# Nanobody variants against the quinol monooxygenase YgiN

The target is YgiN, a bacterial quinol monooxygenase. Its binding site combines a helical surface with neighboring loop and strand residues.

Target sequence: MKTMNNTIHIVVELVAQEGKFDEMKDIFSELASATREEKGVISYSFIEDENRKNTLLSVEEWQDEESEKKHWDTPHLKSALKKANEVFASEPIVHKGKKII

Starting nanobody: QVQLQESGGGLVQAGGSLRLSCAASGRTSSILSMGWYRQAPGKEREFVATINSDGGTKYADSVKGRFTISRDNAKNTVYLQMNSLKPEDTAVYYCAALLIYTDDYTWNSVVGLYWGQGTQVTVSS

Predicted starting complex, target first:
């Protein structure tokens, strides 16, 4: 049973160029598989935005801030971002917060 | 916080060559990847080529074998050598940089995608 929750919650908006959405999904599917093996990840998922074309949203929960910061230094995240550079239409938008409800 | 300045565009006949340059300044140590995108009138911006901080390169299929991306680390500058140019290569070419760094104020990790102002390449038949 989990105790009082100090977890970090992340949502990232990722928009692909026209015709590149499937490639972007493949890149981030591979990232998700590697990320789920990290210490301190609670959940790490991607959903398609039904209202915005070519848009993928990450939905992430991390045990603590230290775990989330370490994620940004991992080889698998850096590799995924390098691959995704050729498919991004715009800058990823990162939202970070704590659960309050 | 990266500034990108493109140069080297112009008018060239089909079959000719041009070399684009993009000089980066600012937080250049945070750059993971630099590259080139292009936008023709009435079309969306499309990927052309990238070069990663480790030297790895990728190219769009439409330019593979004709274009070469390279980097001069001492000058924080990337180049796009464009050979065997075709009228369909006519576009505004944008330099782009992808960064991961820690924001000085929030201490949050940030993904940045910065663009230059673009340089016109026109290929006449």
């Amino acid at each position: 049973m989990k105790t009082m929750n100090n977890t970090i919650h992340i949502v990232v908006e990722l928009v692909a160029q026209e015709g590149k959405f499937d490639e972007m999904k493949d890149i981030f599917s591979e990232l998700a598989s590697a990320t789920r093996e990290e210490k301190g990840v609670i959940s790490y998922s991607f959903i398609e935005d039904e209202n915005r074309k070519n848009t993928l949203l990450s939905v992430e929960e991390w045990q603590d801030e230290e775990s989330e910061k370490k994620h940004w230094d991992t080889p698998h995240l850096k590799s995924a971002l390098k691959k995704a550079n050729e498919v991004f239409a715009s800058e990823p938008i990162v939202h970070k917060g704590k659960k309050i409800i | 916080q990266v500034q990108l300045q493109e140069s080297g565009g112009g008018l060239v006949q089909a079959g000719g060559s041009l070399r684009l340059s993009c000089a980066a300044s600012g937080r250049t140590s945070s750059i993971l990847s630099m590259g080139w995108y292009r936008q023709a009138p009435g079309k969306e911006r499309e990927f052309v080529a990238t070069i990663n901080s480790d030297g790895g390169t990728k190219y769009a299929d439409s330019v593979k074998g004709r274009f070469t991306i390279s980097r001069d680390n001492a000058k924080n500058t990337v180049y796009l050598q464009m050979n065997s140019l075709k009228p369909e290569d006519t576009a505004v070419y944008y330099c782009a940089a992808l960064l991961i760094y820690t924001d000085d104020y929030t201490w949050n990790s940030v993904v940045g995608l910065y663009w230059g102002q673009g340089t016109q390449v026109t290929v006449s038949s």

Numbering is sequential along each chain and follows no antibody scheme. The target's helices contribute hydrophobic Trp72 and Leu81 alongside polar or charged Lys69, Lys82, Asn85 and Glu86. Phe88, Glu91 and Pro92 lie in a loop region, and Val94 and Lys96 on a strand.

Each trial mutates the baseline, the best design up to that point. All structures and binding effects are computed rather than measured, so they may be mistaken.

## CDR3 beside target Lys69 and Trp72

Trial 1 makes Trp107Tyr in CDR3, and predicted binding is essentially unchanged. Either residue forms a backbone hydrogen bond with target Lys69, which does not require a particular ring. The baseline keeps Trp107.

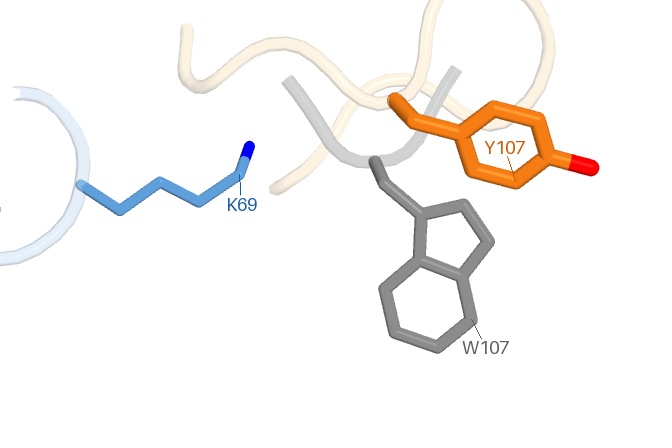
Trp107Tyr beside target Lys69, with the old side chain gray, the new one orange and target residues blue. Dashes in these pictures mark polar contacts in a single prediction; the text goes by what most predictions agree on, which may be fewer bonds.

Trial 2 combines Trp107Glu with Val111His and ranks far lower. Binder Val111 normally rests against target Trp72, Leu81 and Pro92, but the variant cannot be placed reliably. A larger, polar histidine may suit that hydrophobic patch poorly, although either mutation could be responsible.

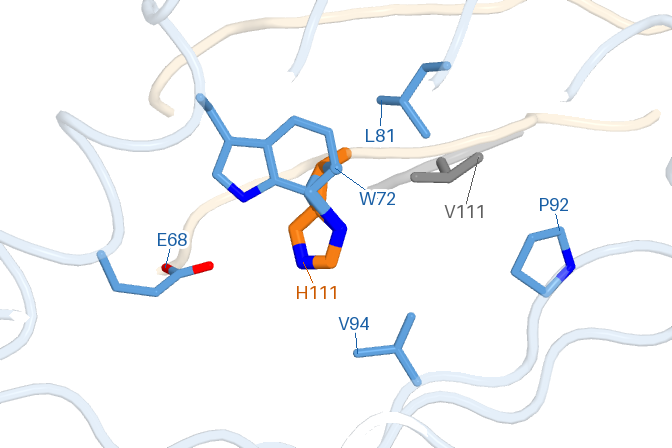
Val111His among target Glu68, Trp72, Leu81, Pro92 and Val94.

In trial 3, Trp107Gly is computed to be favorable and enters the baseline. The backbone hydrogen bond to target Lys69 survives removal of the side chain. Glycine may let the loop settle more easily, though the contact itself does not explain the gain.

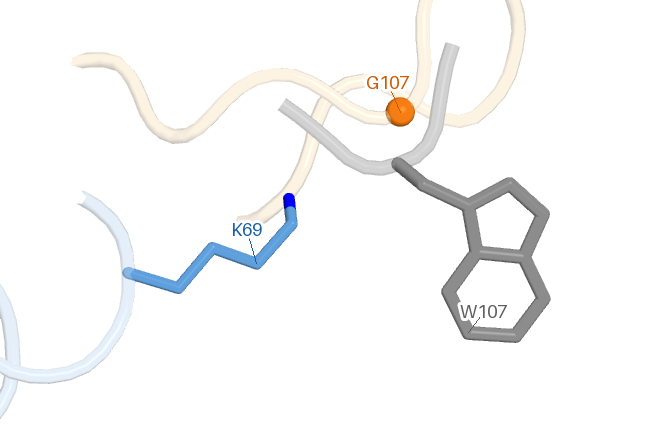
Trp107Gly next to target Lys69.

Ser109Thr, in trial 4, reduces predicted binding. Threonine lies against target Trp72 as serine does, while binder Leu98 loses contact with target Phe88. The added methyl group may shift CDR3.

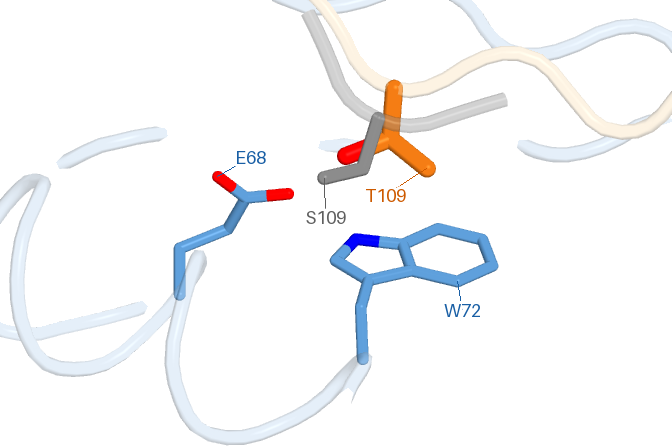
Ser109Thr with target Glu68 and Trp72.

## CDR2 and CDR3 on the helical surface

Trial 5 introduces Asn52Trp in CDR2, which ranks lower. Both residues touch target Lys82, so the large indole finds no new partner, and binder Leu98 again parts from target Phe88.

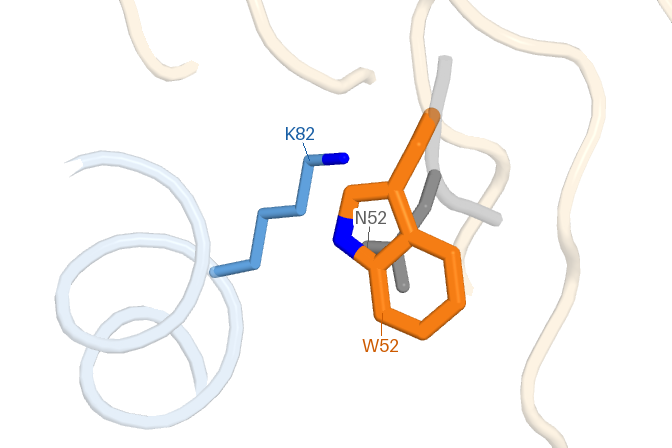
Asn52Trp beside target Lys82.

Ile100Tyr in CDR3 is predicted to be very harmful in trial 6. Isoleucine sits against target Trp72 and Leu81, whereas the tyrosine variant has no dependable modelled placement. A long ring with a polar tip probably fits this hydrophobic surface poorly.

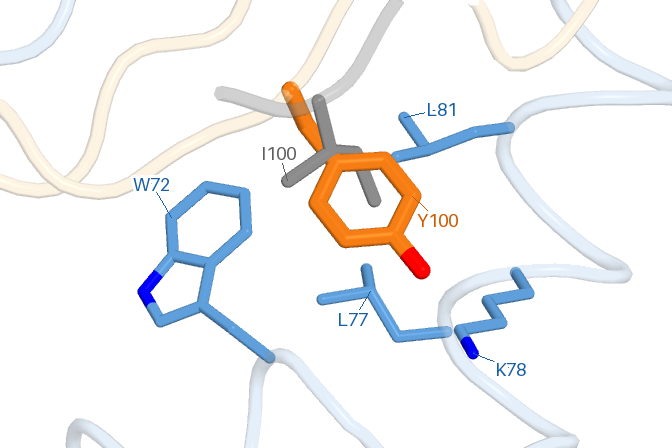
Ile100Tyr among target Trp72, Leu77, Lys78 and Leu81.

Trial 7, Ser109Ala, is computed to be unfavorable. Alanine still meets target Trp72, but binder Ile100 loses that residue and binder Leu98 loses target Phe88. The cost may therefore arise elsewhere in CDR3.

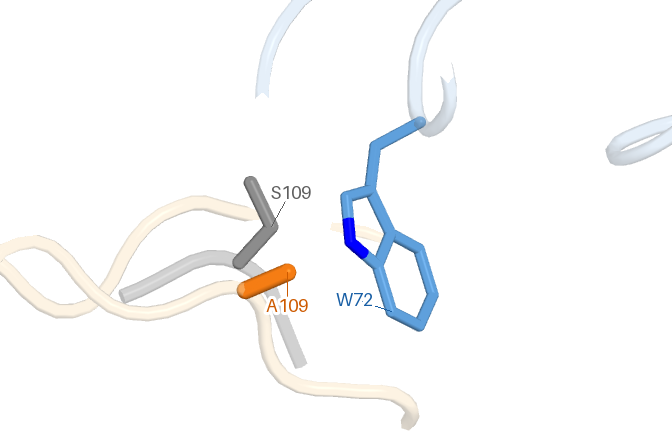
Ser109Ala next to target Trp72.

## Around target Asn85 and the adjoining loop

Trial 8 pairs Gly112Thr with Leu113Phe in CDR3, and predicted binding is reduced. Threonine hydrogen-bonds to target Glu91, which glycine only grazes. Phenylalanine keeps leucine's packing and backbone bond with Glu91 and trades target Ser90 for Asn85 and Phe88, while binder Leu98 loses Phe88. These contacts do not clearly explain the decline or single out either mutation.

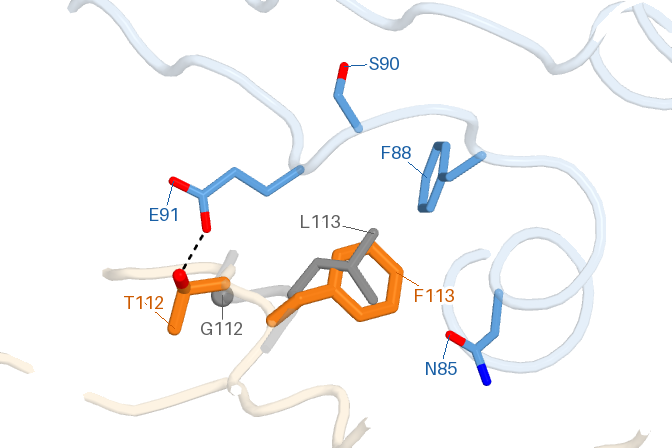
Gly112Thr and Leu113Phe with target Asn85, Phe88, Ser90 and Glu91.

In trial 9, the CDR1 mutation Ser33Val ranks higher and is carried forward. Serine's hydrogen bond to target Asn85 gives way to packing against both Asn85 and Lys82. Lysine's hydrocarbon stem can accommodate a nonpolar neighbor, which may outweigh the lost bond and binder Leu98's separation from target Leu81.

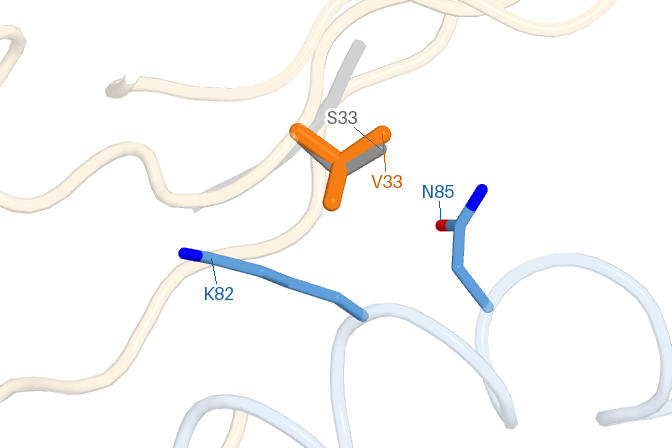
Ser33Val beside target Lys82 and Asn85.

Val111Leu in CDR3 sharply reduces predicted binding in trial 10. Leucine retains valine's contacts with target Trp72, Leu81 and Pro92. However, binder Leu98 switches from target Phe88 to Leu81, and binder Leu113 loses its backbone bond to target Glu91. The extra carbon seems to displace its neighbors in a tight space.

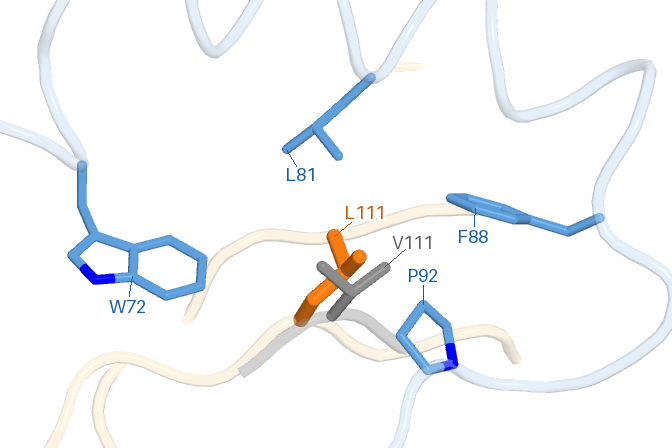
Val111Leu among target Trp72, Leu81, Phe88 and Pro92.

Trial 11 makes Leu113Tyr, which is predicted to be helpful and joins the baseline. Tyrosine stays against target Glu91, giving up the backbone bond there and forming a hydrogen bond to target Asn85. Elsewhere, binder Ser53 gains a hydrogen bond to target Lys82, and binder Leu98 loses target Phe88. A ring that packs while offering a hydroxyl plausibly suits this partly polar surface.

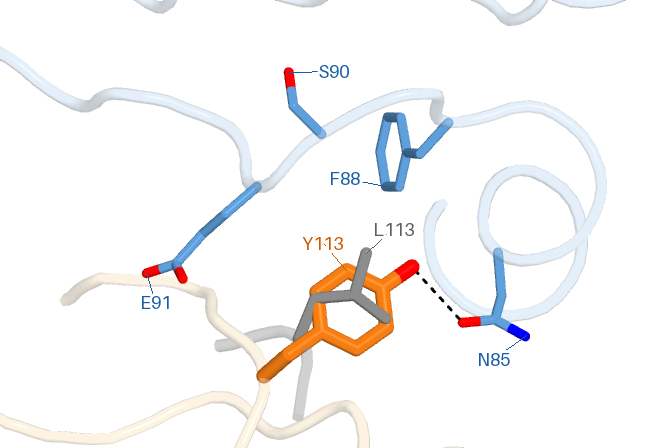
Leu113Tyr with target Asn85, Phe88, Ser90 and Glu91.

## Target Lys82 and the hydrophobic patch

Trial 12 couples Asn52Glu with Val111Ala and ranks far lower. Glutamate adds a salt bridge to the existing contact with target Lys82, while alanine keeps target Trp72 and Leu81 but no longer reaches Pro92. Binder Leu32, Val33 and Ser53 also lose contacts, although binder Asn108 gains a hydrogen bond to target Lys96. An underfilled hydrophobic patch is a plausible cause, but the mutations are not tested separately.

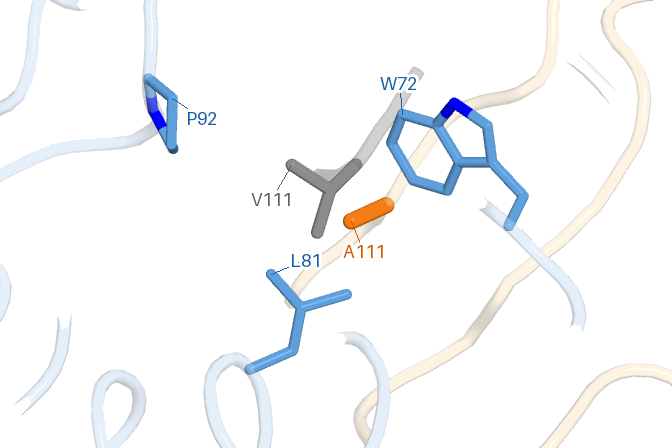
Val111Ala beside target Trp72, Leu81 and Pro92.

Ser53Asp in CDR2, trial 13, is predicted to be harmless but brings no gain, so serine stays. The hydrogen bond to target Lys82 becomes a salt bridge, and binder Tyr113 bonds to the backbone of target Asn85. Lost packing may offset this, as binder Leu32 leaves Lys82 and binder Val110 leaves target Val94.

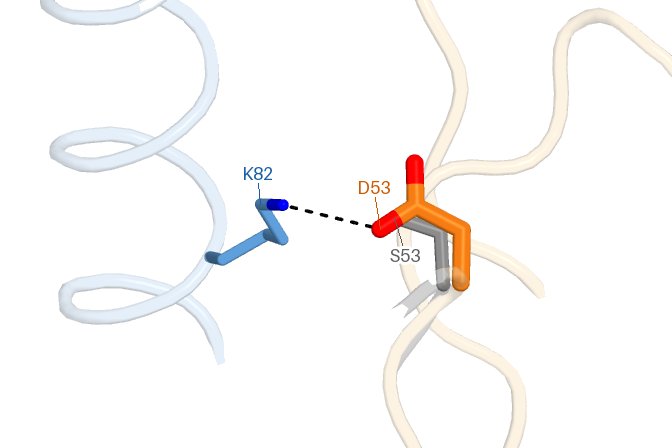
Ser53Asp next to target Lys82.

In trial 14, Leu98Asp in CDR3 is computed to be strongly unfavorable. The baseline leucine rests on target Asn85, while the variant yields no trustworthy complex. Burying a charge in place of a hydrophobic side chain is likely costly.

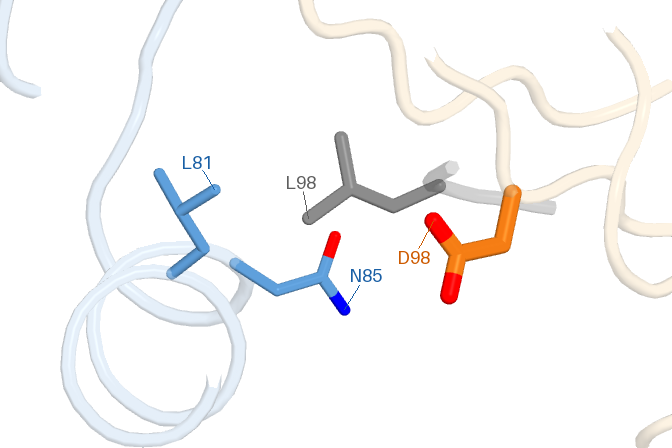
Leu98Asp with target Leu81 and Asn85.

Trial 15, Leu98Tyr, also ranks far lower. The variant's placement is too uncertain to show what replaces leucine's contact with target Asn85. Together with the aspartate result, this suggests a need for a medium-sized nonpolar side chain.

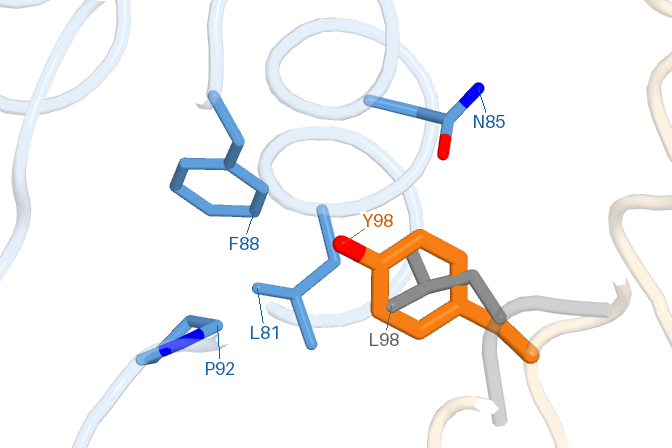
Leu98Tyr, overlaid on the earlier design's pose, with target Leu81, Asn85, Phe88 and Pro92.

## The acidic residues and the flank of target Trp72

Trial 16 introduces Val110Lys and Gly112Arg in CDR3; predicted binding is improved, and both enter the baseline. Lysine preserves valine's contact with target Val94, and arginine forms a salt bridge with target Glu91, which glycine scarcely reaches. Hydrogen bonds also appear from binder Asn108 to target Lys96 and from binder Tyr113 to the target's Asn85 backbone. Charge pairing is a reasonable explanation, though neither mutation can be credited alone.

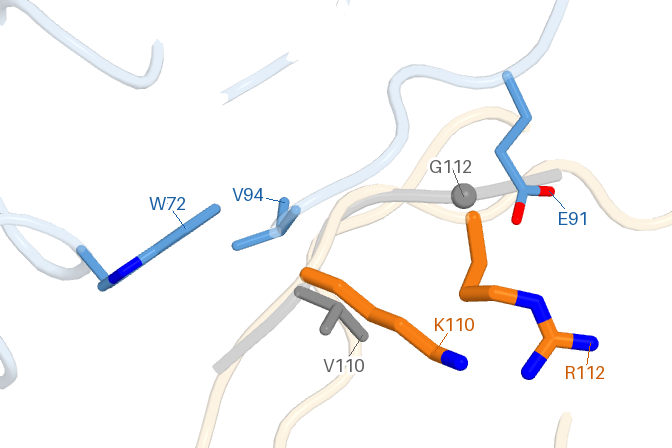
Val110Lys and Gly112Arg with target Trp72, Glu91 and Val94.

With Ser109Gly in trial 17, predicted binding is about the same, and serine is retained. Serine leans on target Trp72, whereas glycine only brushes Trp72 and Val94. New packing of binder Ile100 against target Leu77 and Lys78, and of binder Arg112 against target Glu91, may compensate.

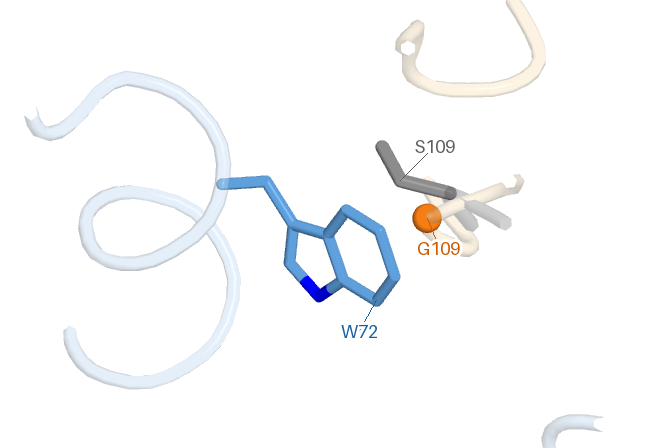
Ser109Gly beside target Trp72.

Trial 18, Asn52His in CDR2, is predicted to be harmful. Histidine keeps the contact with target Lys82 and adds a hydrogen bond to target Glu86, so the contacts do not account for the loss. As with tryptophan, a ring may be awkward here.

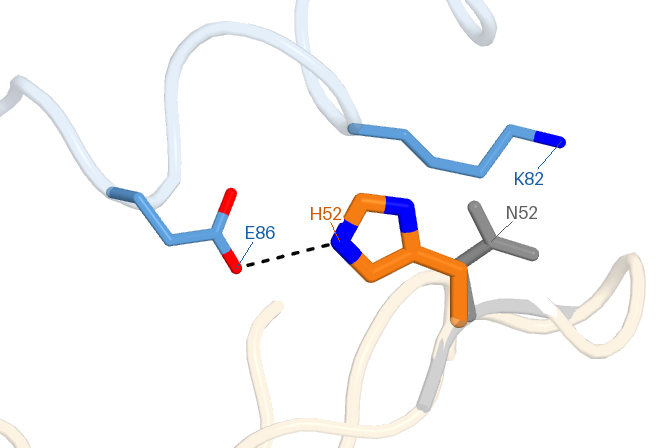
Asn52His with target Lys82 and Glu86.

## The whole interface

The best design comes from trial 16 and ranks far higher than the start. It carries Ser33Val, Trp107Gly, Val110Lys, Gly112Arg and Leu113Tyr, and its interface is predicted with confidence.

Final nanobody: QVQLQESGGGLVQAGGSLRLSCAASGRTSSILVMGWYRQAPGKEREFVATINSDGGTKYADSVKGRFTISRDNAKNTVYLQMNSLKPEDTAVYYCAALLIYTDDYTGNSKVRYYWGQGTQVTVSS

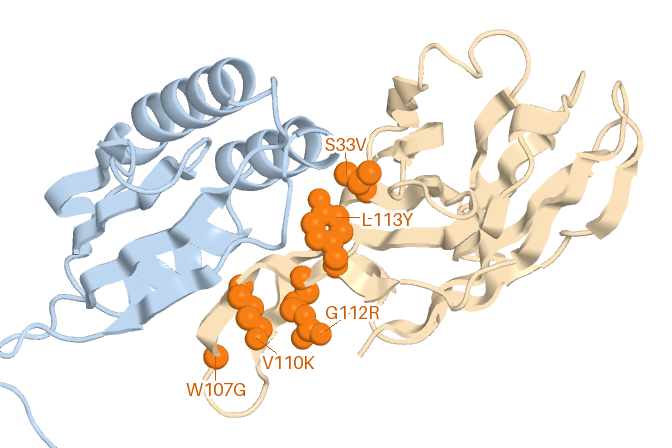
The final complex, with the target pale blue, the binder pale orange and side chains that differ from the start as orange spheres.

The predictions favor closely fitted aliphatic side chains on the target's Trp72, Leu81 and Pro92 patch, supplied by binder Leu98, Ile100 and Val111. Every variant that alters one of these ranks far lower. Around target Asn85, they favor a small hydrophobic residue at binder position 33 and a hydrogen-bonding tyrosine at 113. Binder Arg112, facing target Glu91, is favored in combination with Lys110.

Elsewhere on the binder, glycine is preferred at 107, and serine or glycine at 109 over alanine or threonine. Compact polar Asn52, Ser53 and Asp54 meet target Lys82. The predictions argue against rings at binder position 52, against resizing or charging the aliphatic core, and against adding a hydrogen bond or salt bridge without checking the packing around it.